# Fitting a nanobody to ubiquitin-related modifier 1

A surface that mixes hydrophobic side chains with lysines and acids poses a chemical puzzle: a binder must cover the greasy parts while giving each charge a partner or access to water. Here that surface belongs to the ubiquitin-related modifier 1 homolog of Dictyostelium discoideum, and the binder is a nanobody.

Target sequence: MKVKIELSGGLELLFDKKKVHEIEFSDKNEIPLKDLILYMRDNLLKERSELFVVDDTVRPGILVLINDADWELFGGISYNVEDKDTIIFISTLHGG

Starting nanobody: DVQLVESGGGLVQPGGSLRLSCVASGFTISDGDGGWVRQAPGKGLEWVSYILSSGKTVYADSVEGRFAISRDNAKNTLYLQMNRLKPEDTAVYYCAKEYVDDDDDPDYVEWIAGQGTQVTVSS

Backbone model:
């Protein structure tokens, strides 16, 4: 399966400024979104994991869109990612 | 030569409306994500709204239903329509935009912002 990950709102800074990540999982037809997030933490994230992942999900203040819709419409962290999905993570700014 | 210029701020009474403009020069506003952030007196930056390259809009909870972000590609401009303004909306408002340097890989982005426009909501 192939998945497109997009990062915005400054979150890409934690990923070496790379906004778009296209990932292929050759022997799978789907993957839990939780497992995709942990894969990103372990394989793509370059620093400060606490600014991306808390308690096996995204940090509070990160918006998640699945194919341009809020992930809560799909069950949030319980969603199973499918072939050709686009998942957008957007960091919202808080504090100084 | 890349630049963002905000305008449209001012003094307005509670319940009033303002429309902020952000004109881009040296690059195309429709390429990549953009939005508005604000800084209240003595506070850090607060996210207000984004518009994605797809046209999808997202808003902070504190402004949803009152503010509307839009983009006019022909004028190379982002807008923020602010309605039912509250004293808590008083801040300097900055337009922020993704930008790809001409010499860089298009998979990598930088963010640029303007100098800001002051919005004051006071009776």
């Amino acid at each position: 399966m192939k998945v497109k990950i997009e990062l915005s709102g400054g979150l890409e800074l934690l990923f070496d400024k790379k906004k778009v990540h296209e990932i292929e999982f050759s022997d799978k037809n789907e993957i839990p979104l939780k497992d995709l997030i942990l894969y990103m933490r372990d394989n793509l994230l370059k620093e400060r994991s606490e600014l991306f992942v808390v308690d096996d999900t995204v940090r509070p203040g990160i918006l998640v869109l699945i194919n341009d819709a809020d992930w809560e419409l799909f069950g949030g962290i319980s969603y199973n990612v499918e072939d050709k999905d686009t998942i957008i993570f957007i960091s919202t700014l808080h504090g100084g | 030569d890349v630049q963002l210029v905000e305008s449209g701020g001012g003094l307005v009474q509670p319940g009033g409306s303002l429309r902020l403009s952000c004109v881009a020069s040296g690059f195309t506003i429709s390429d990549g994500d953009g939005g508005w952030v604000r800084q209240a007196p003595g506070k850090g930056l607060e996210w207000v709204s984004y518009i994605l390259s797809s046209g999808k809009t997202v808003y902070a909870d504190s402004v949803e239903g009152r503010f509307a972000i839009s983009r006019d590609n022909a004028k190379n401009t982002l807008y923020l329509q602010m309605n039912r303004l509250k004293p808590e909306d008083t801040a300097v408002y900055y337009c922020a935009k993704e930008y790809v340097d001409d010499d860089d890989d298009p998979d990598y982005v930088e963010w640029i912002a303007g100098q800001g426009t002051q919005v004051t909501v006071s009776s």

All structures and outcomes here are computed from predicted interfaces rather than measured. Numbering is sequential along each chain and follows no antibody scheme. Mutations always belong to the binder, and each design is compared with its parent, the best design so far.

## Around the target's strands

Problem: Ser54 and Lys56 graze target Asp68, and Lys56 also brushes target Leu65. With Ser54 to His and Lys56 to Met, is the binder predicted to become less sticky?

Solution: Yes, less sticky in the model, so the parent stays. No reliable binding arrangement emerges. Losing a small hydroxyl group or a positive charge beside an acid may be responsible.

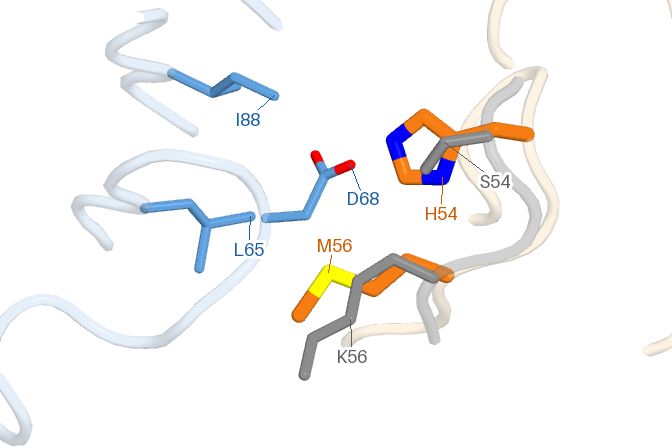
Ser54 to His and Lys56 to Met, with old side chains gray, new ones orange, and target Leu65, Asp68 and Ile88 blue. Throughout, dashed lines are the polar contacts of just the one model drawn; a bond that most other predictions lack is treated as absent in the text.

Problem: Asp33 hydrogen-bonds to target Ser8 and forms a salt bridge with target Lys19, while Lys56 skims target Leu65 and Asp68. What would you expect Asp33 to Glu with Lys56 to Met to do to binding?

Solution: Weaken it, the prediction says, and the parent stays. The binder cannot be placed confidently. Both designs so far share Met56, but neither isolates it.

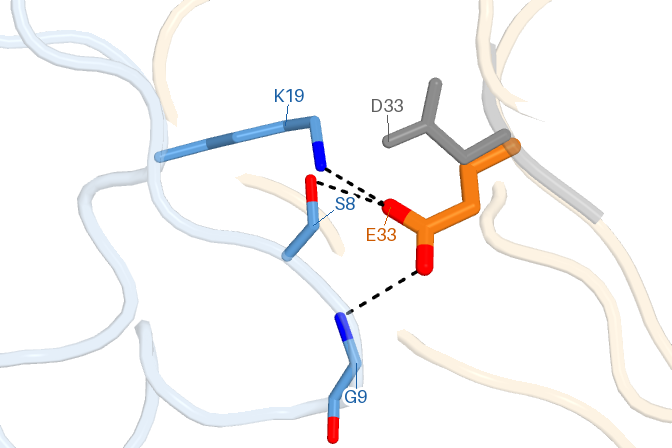
Asp33 to Glu beside target Ser8, Gly9 and Lys19.

Problem: Asp33 pairs with target Ser8 and Lys19, whereas Glu110 has no steady partner. Is predicted binding lost with Asp33 to Met and Glu110 to Asp?

Solution: No, a slight gain is predicted, and this becomes the parent. Met33 rests against target Ser8 and Ile90, and Asp110 forms a salt bridge with target Lys17. Elsewhere, Ser54 hydrogen-bonds to target Asp68 and Asp107 meets target Val20. Together these may outweigh the lost Asp33 interactions.

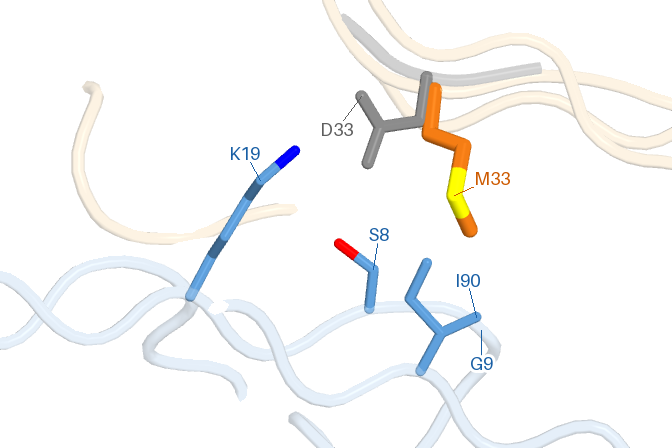
Asp33 to Met near target Ser8, Lys19 and Ile90.

Problem: Val58 lies against target Leu63, and Asp104 makes no lasting contact. With Val58 to Ile and Asp104 to Gly, does the modelled binder become less sticky?

Solution: No, it is predicted to be about equally sticky, and the parent stays. Ile58 settles on target Ile90 instead. Leu45 gains contact with target His94 and Lys56 with target Asp68, but Trp47 leaves target Leu63, so the changes may cancel.

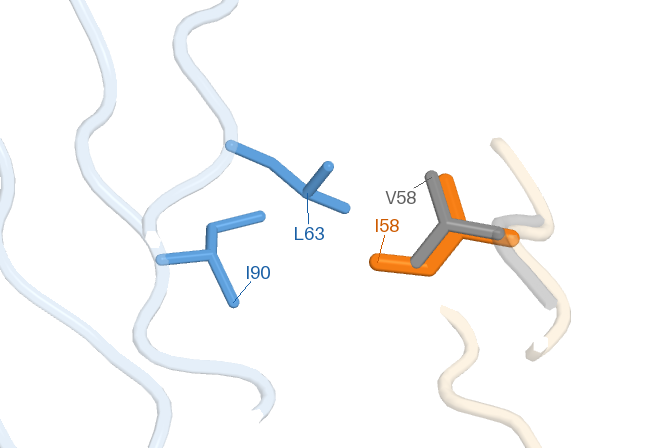
Val58 to Ile beside target Leu63 and Ile90.

Problem: Ile29 has no steady target contact, while Val58 meets target Leu63. What should Ile29 to Phe with Val58 to Ile do to binding, if anything?

Solution: Probably nothing, by the prediction, and neither is kept. Phe29 finds no partner, and Ile58 only grazes target Leu63 and Ile90. New contacts from Val37 to target His94 and Lys56 to target Asp68 bring no evident benefit.

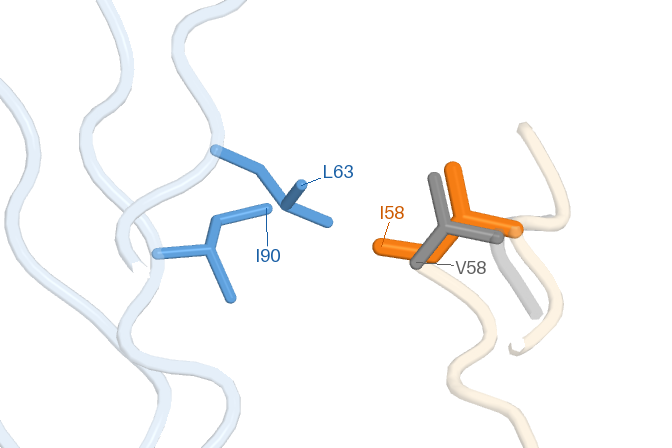
Val58 to Ile with target Leu63 and Ile90.

## The charged contacts and their neighbors

Problem: Lys56 rests on target Leu65. Glu98 hydrogen-bonds to target Ser8 and forms a salt bridge with target Lys19, but sits near the like charge of target Glu12. Is predicted binding lost with Lys56 to His and Glu98 to Asn?

Solution: Yes, predicted binding declines sharply, with no dependable placement, and the parent stays. Neutral asparagine cannot keep the salt bridge, which may matter more than relieving repulsion, though His56 could contribute.

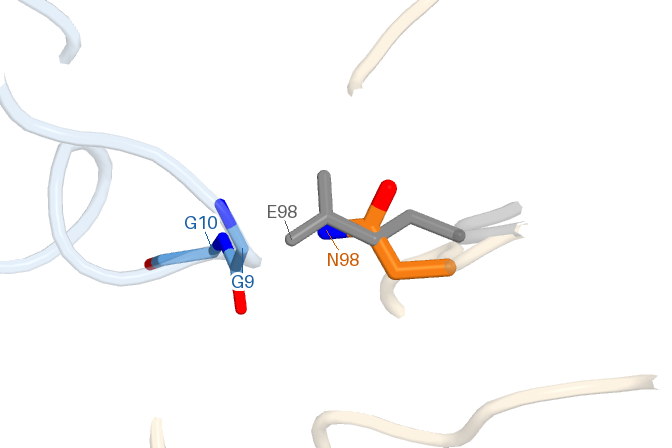
Glu98 to Asn near target Gly9 and Gly10, with the parent laid onto the new pose.

Problem: Met33 contacts target Ser8 and Ile90, and Ser54 hydrogen-bonds to target Asp68. With Met33 to Trp and Ser54 to His, is the binder predicted to become less sticky?

Solution: Yes, far less sticky in the model, and both are dropped. The binding geometry is uncertain. Tryptophan may crowd the target's strands, and histidine may not reproduce serine's hydrogen bond.

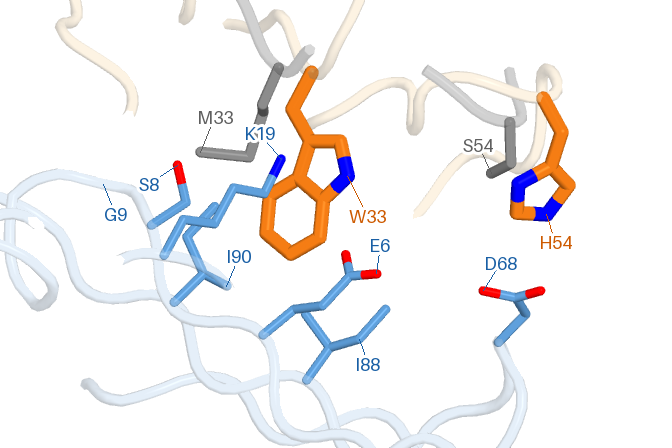
Met33 to Trp and Ser54 to His near target Ser8, Asp68 and Ile90.

Problem: Met33 covers target Ser8 and Ile90, while Trp111 lies on target Gly9 and hydrogen-bonds to target Glu12. What would you expect from Met33 to Tyr with Trp111 to Thr?

Solution: Weaker predicted binding, so the parent stays. The model finds no convincing fit. A rigid ring may not suit position 33, or removing tryptophan may cost packing; this pair cannot separate the two.

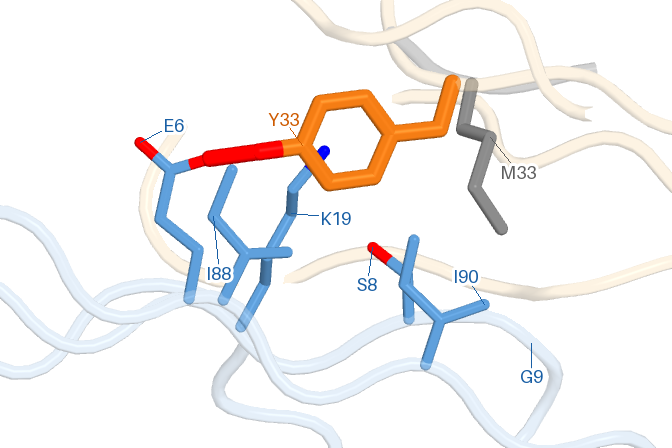
Met33 to Tyr near target Ser8, Lys19 and Ile90.

Problem: Thr28, Val100 and Asp102 all lack steady target contacts. Is predicted binding lost with Thr28 to Ser, Val100 to Tyr and Asp102 to Pro?

Solution: No, predicted binding improves, and all three enter the parent. Tyr100 just brushes target Lys19 and the others remain unengaged, so contacts do not explain the gain. Proline might stiffen the binder's long loop.

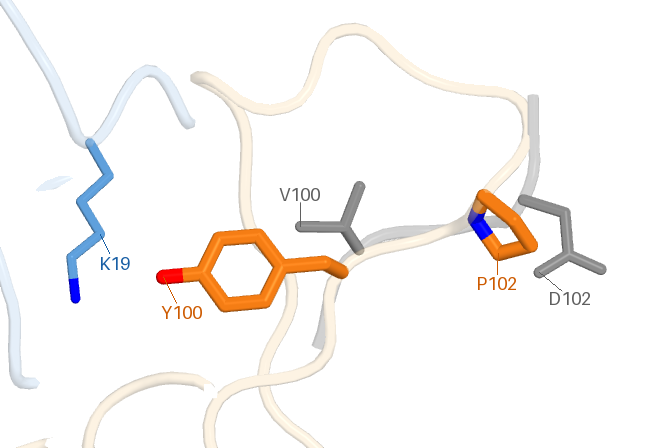
Val100 to Tyr and Asp102 to Pro with target Lys19.

Problem: Met33 meets target Ser8 and Ile90. Tyr50 covers target Gly9 and Ile90 and hydrogen-bonds to target His94, while Tyr108 lies along target Lys17 and Lys18. With Met33 to Asn, Tyr50 to Ser and Tyr108 to Gln, does the modelled binder become less sticky?

Solution: Yes, it is predicted to be much less sticky, and the parent stays. No trustworthy arrangement appears. These smaller polar side chains probably give up too much packing surface.

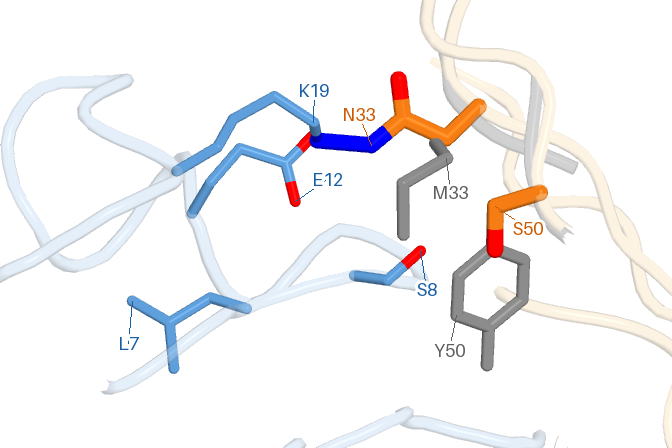
Met33 to Asn and Tyr50 to Ser near target Leu7, Ser8, Glu12 and Lys19, with the parent laid onto the new pose.

## The target's helix and hydrophobic patch

Problem: Val58 touches target Leu63, and Trp111 engages target Gly9 and Glu12. What should Val58 to Ile with Trp111 to Thr do to binding?

Solution: Strengthen it, the model says, making this the parent. Thr111 keeps the hydrogen bond to target Glu12 with less bulk, and Ile58 skims target Leu63 and Ile90. Lys56 gains packing on target Asp68 and a hydrogen bond to its backbone, while Tyr50 leaves target Gly9. Earlier Ile58 designs changed little, which hints at Thr111 without isolating it. Tyr33 now looks the likelier cause of the earlier setback with Thr111.

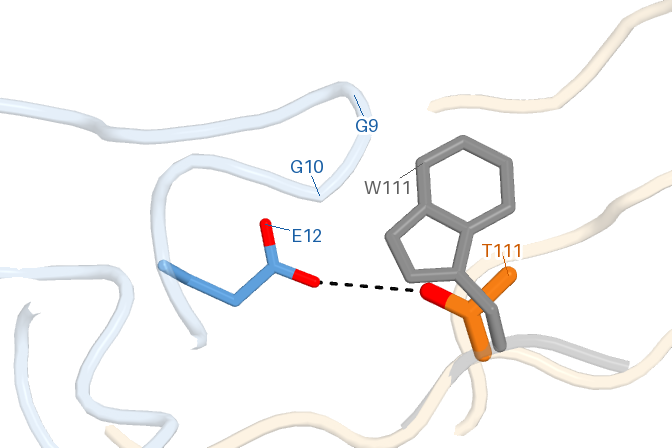
Trp111 to Thr beside target Gly9, Gly10 and Glu12.

Problem: Ile58 grazes target Leu63 and Ile90, and Thr111 hydrogen-bonds to target Glu12. Is predicted binding lost with Ile58 to Leu and Thr111 to Tyr?

Solution: Yes, predicted binding declines, and the parent stays. Leu58 presses against target Leu63 and Tyr50 hydrogen-bonds to the backbone of target Ser91, but Tyr111 only brushes target Gly9 and Glu12. Lost hydrogen bonds to target Glu12 and the backbone of target Asp68 may outweigh the gains.

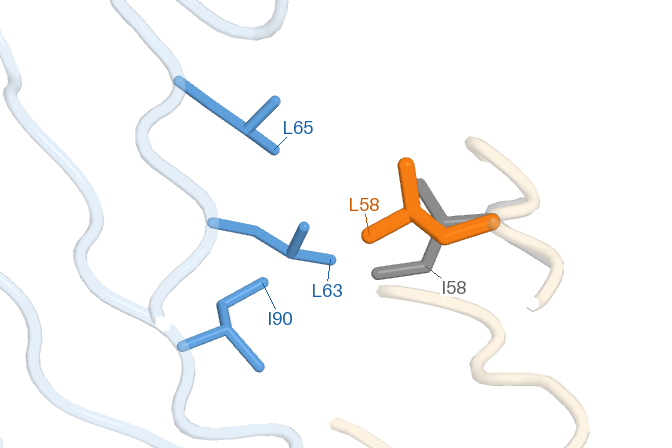
Ile58 to Leu near target Leu63, Leu65 and Ile90.

## From the target's strands to its lysine loop

Problem: Ser28 has no steady partner, and Met33 lies against target Ser8 and Ile90. With Ser28 to Thr and Met33 to Leu, is the binder predicted to become less sticky?

Solution: No, about equally sticky in the model, and the parent stays. Leu33 covers the same target residues, suggesting that either aliphatic side chain serves. Added hydrogen bonds from Trp47 to target Thr92 and Tyr100 to target Lys19 yield no clear advantage.

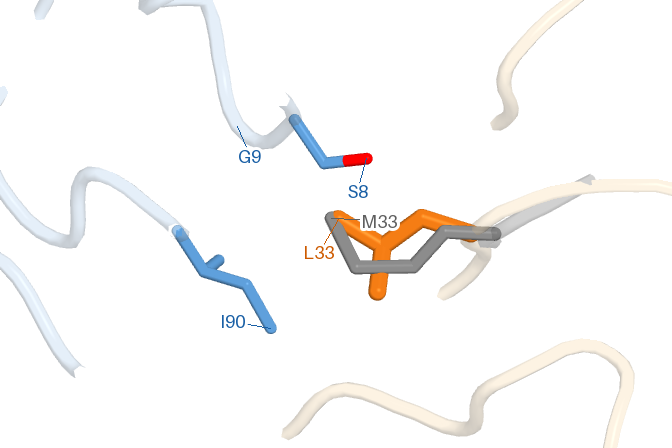
Met33 to Leu beside target Ser8, Gly9 and Ile90.

Problem: Met33 meets target Ser8 and Ile90, Ser54 hydrogen-bonds to target Asp68, and Tyr108 lines target Lys17 and Lys18. What would you expect from Met33 to Thr, Ser54 to Asn and Tyr108 to Asp?

Solution: Far weaker predicted binding, so none is kept. The binder's position is unresolved. An acid beside lysines looks attractive but may not replace aromatic packing, and threonine may fall short of target Ile90.

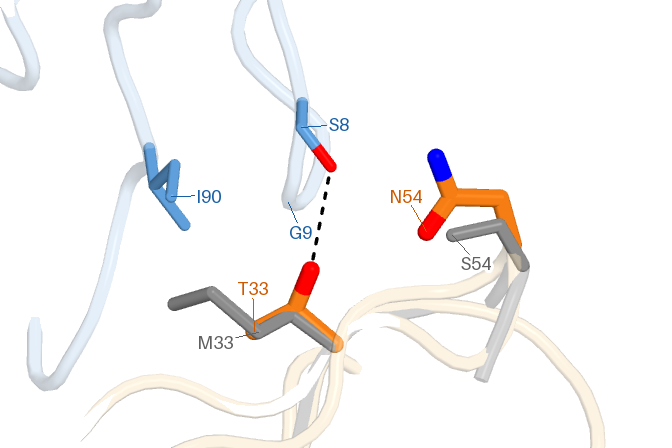
Met33 to Thr and Ser54 to Asn with target Ser8, Gly9 and Ile90, the parent laid onto the new pose.

Problem: Met33 contacts target Ser8 and Ile90. Val109 nestles against target Glu12 and Lys19 and pairs backbones with target Lys17. Is predicted binding lost with Met33 to Asn and Val109 to Tyr?

Solution: Yes, predicted binding falls steeply, without a credible complex, and the parent stays. Tyrosine's bulk may disrupt the backbone pairing, while asparagine may sacrifice hydrophobic contact.

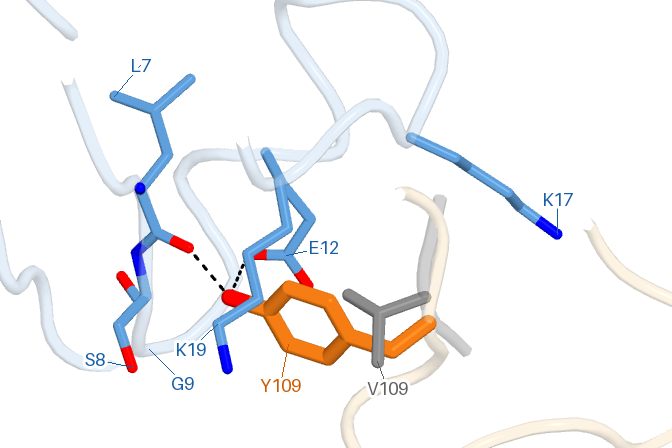
Val109 to Tyr near target Glu12, Lys17 and Lys19.

## The whole interface

The best design carries Thr28 to Ser, Asp33 to Met, Val58 to Ile, Val100 to Tyr, Asp102 to Pro, Glu110 to Asp and Trp111 to Thr. Its predicted binding is far better than the starting nanobody's, with moderate confidence in the interface.

Final nanobody: DVQLVESGGGLVQPGGSLRLSCVASGFSISDGMGGWVRQAPGKGLEWVSYILSSGKTIYADSVEGRFAISRDNAKNTLYLQMNRLKPEDTAVYYCAKEYYDPDDDPDYVDTIAGQGTQVTVSS

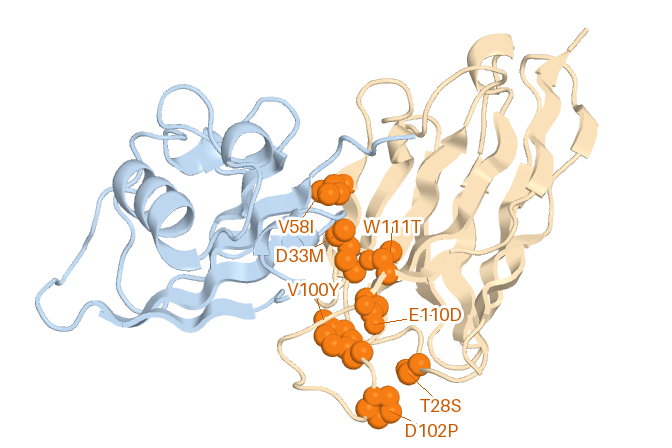
The final complex, with target pale blue, binder pale orange and mutated side chains as orange spheres.

Over the target's strands, the predictions favor methionine or leucine at binder position 33 and Tyr50 against target Ile90, with Trp47 on target Leu63. Along the lysine loop, they favor backbone pairing through binder Asp107 and a compact Val109, aromatic packing from Tyr108, and acids at positions 98 and 110 facing target Lys19 and Lys17, respectively. Hydrogen-bond donors suit the target's acids: Ser54 and Lys56 at target Asp68, and Thr111 at target Glu12.

The predictions argue against rings or small neutral polar residues at position 33, tyrosine at 109 or 111, and replacing Tyr50, Ser54, Lys56, Glu98 or Tyr108. Because every design combines mutations, each of these preferences remains an inference.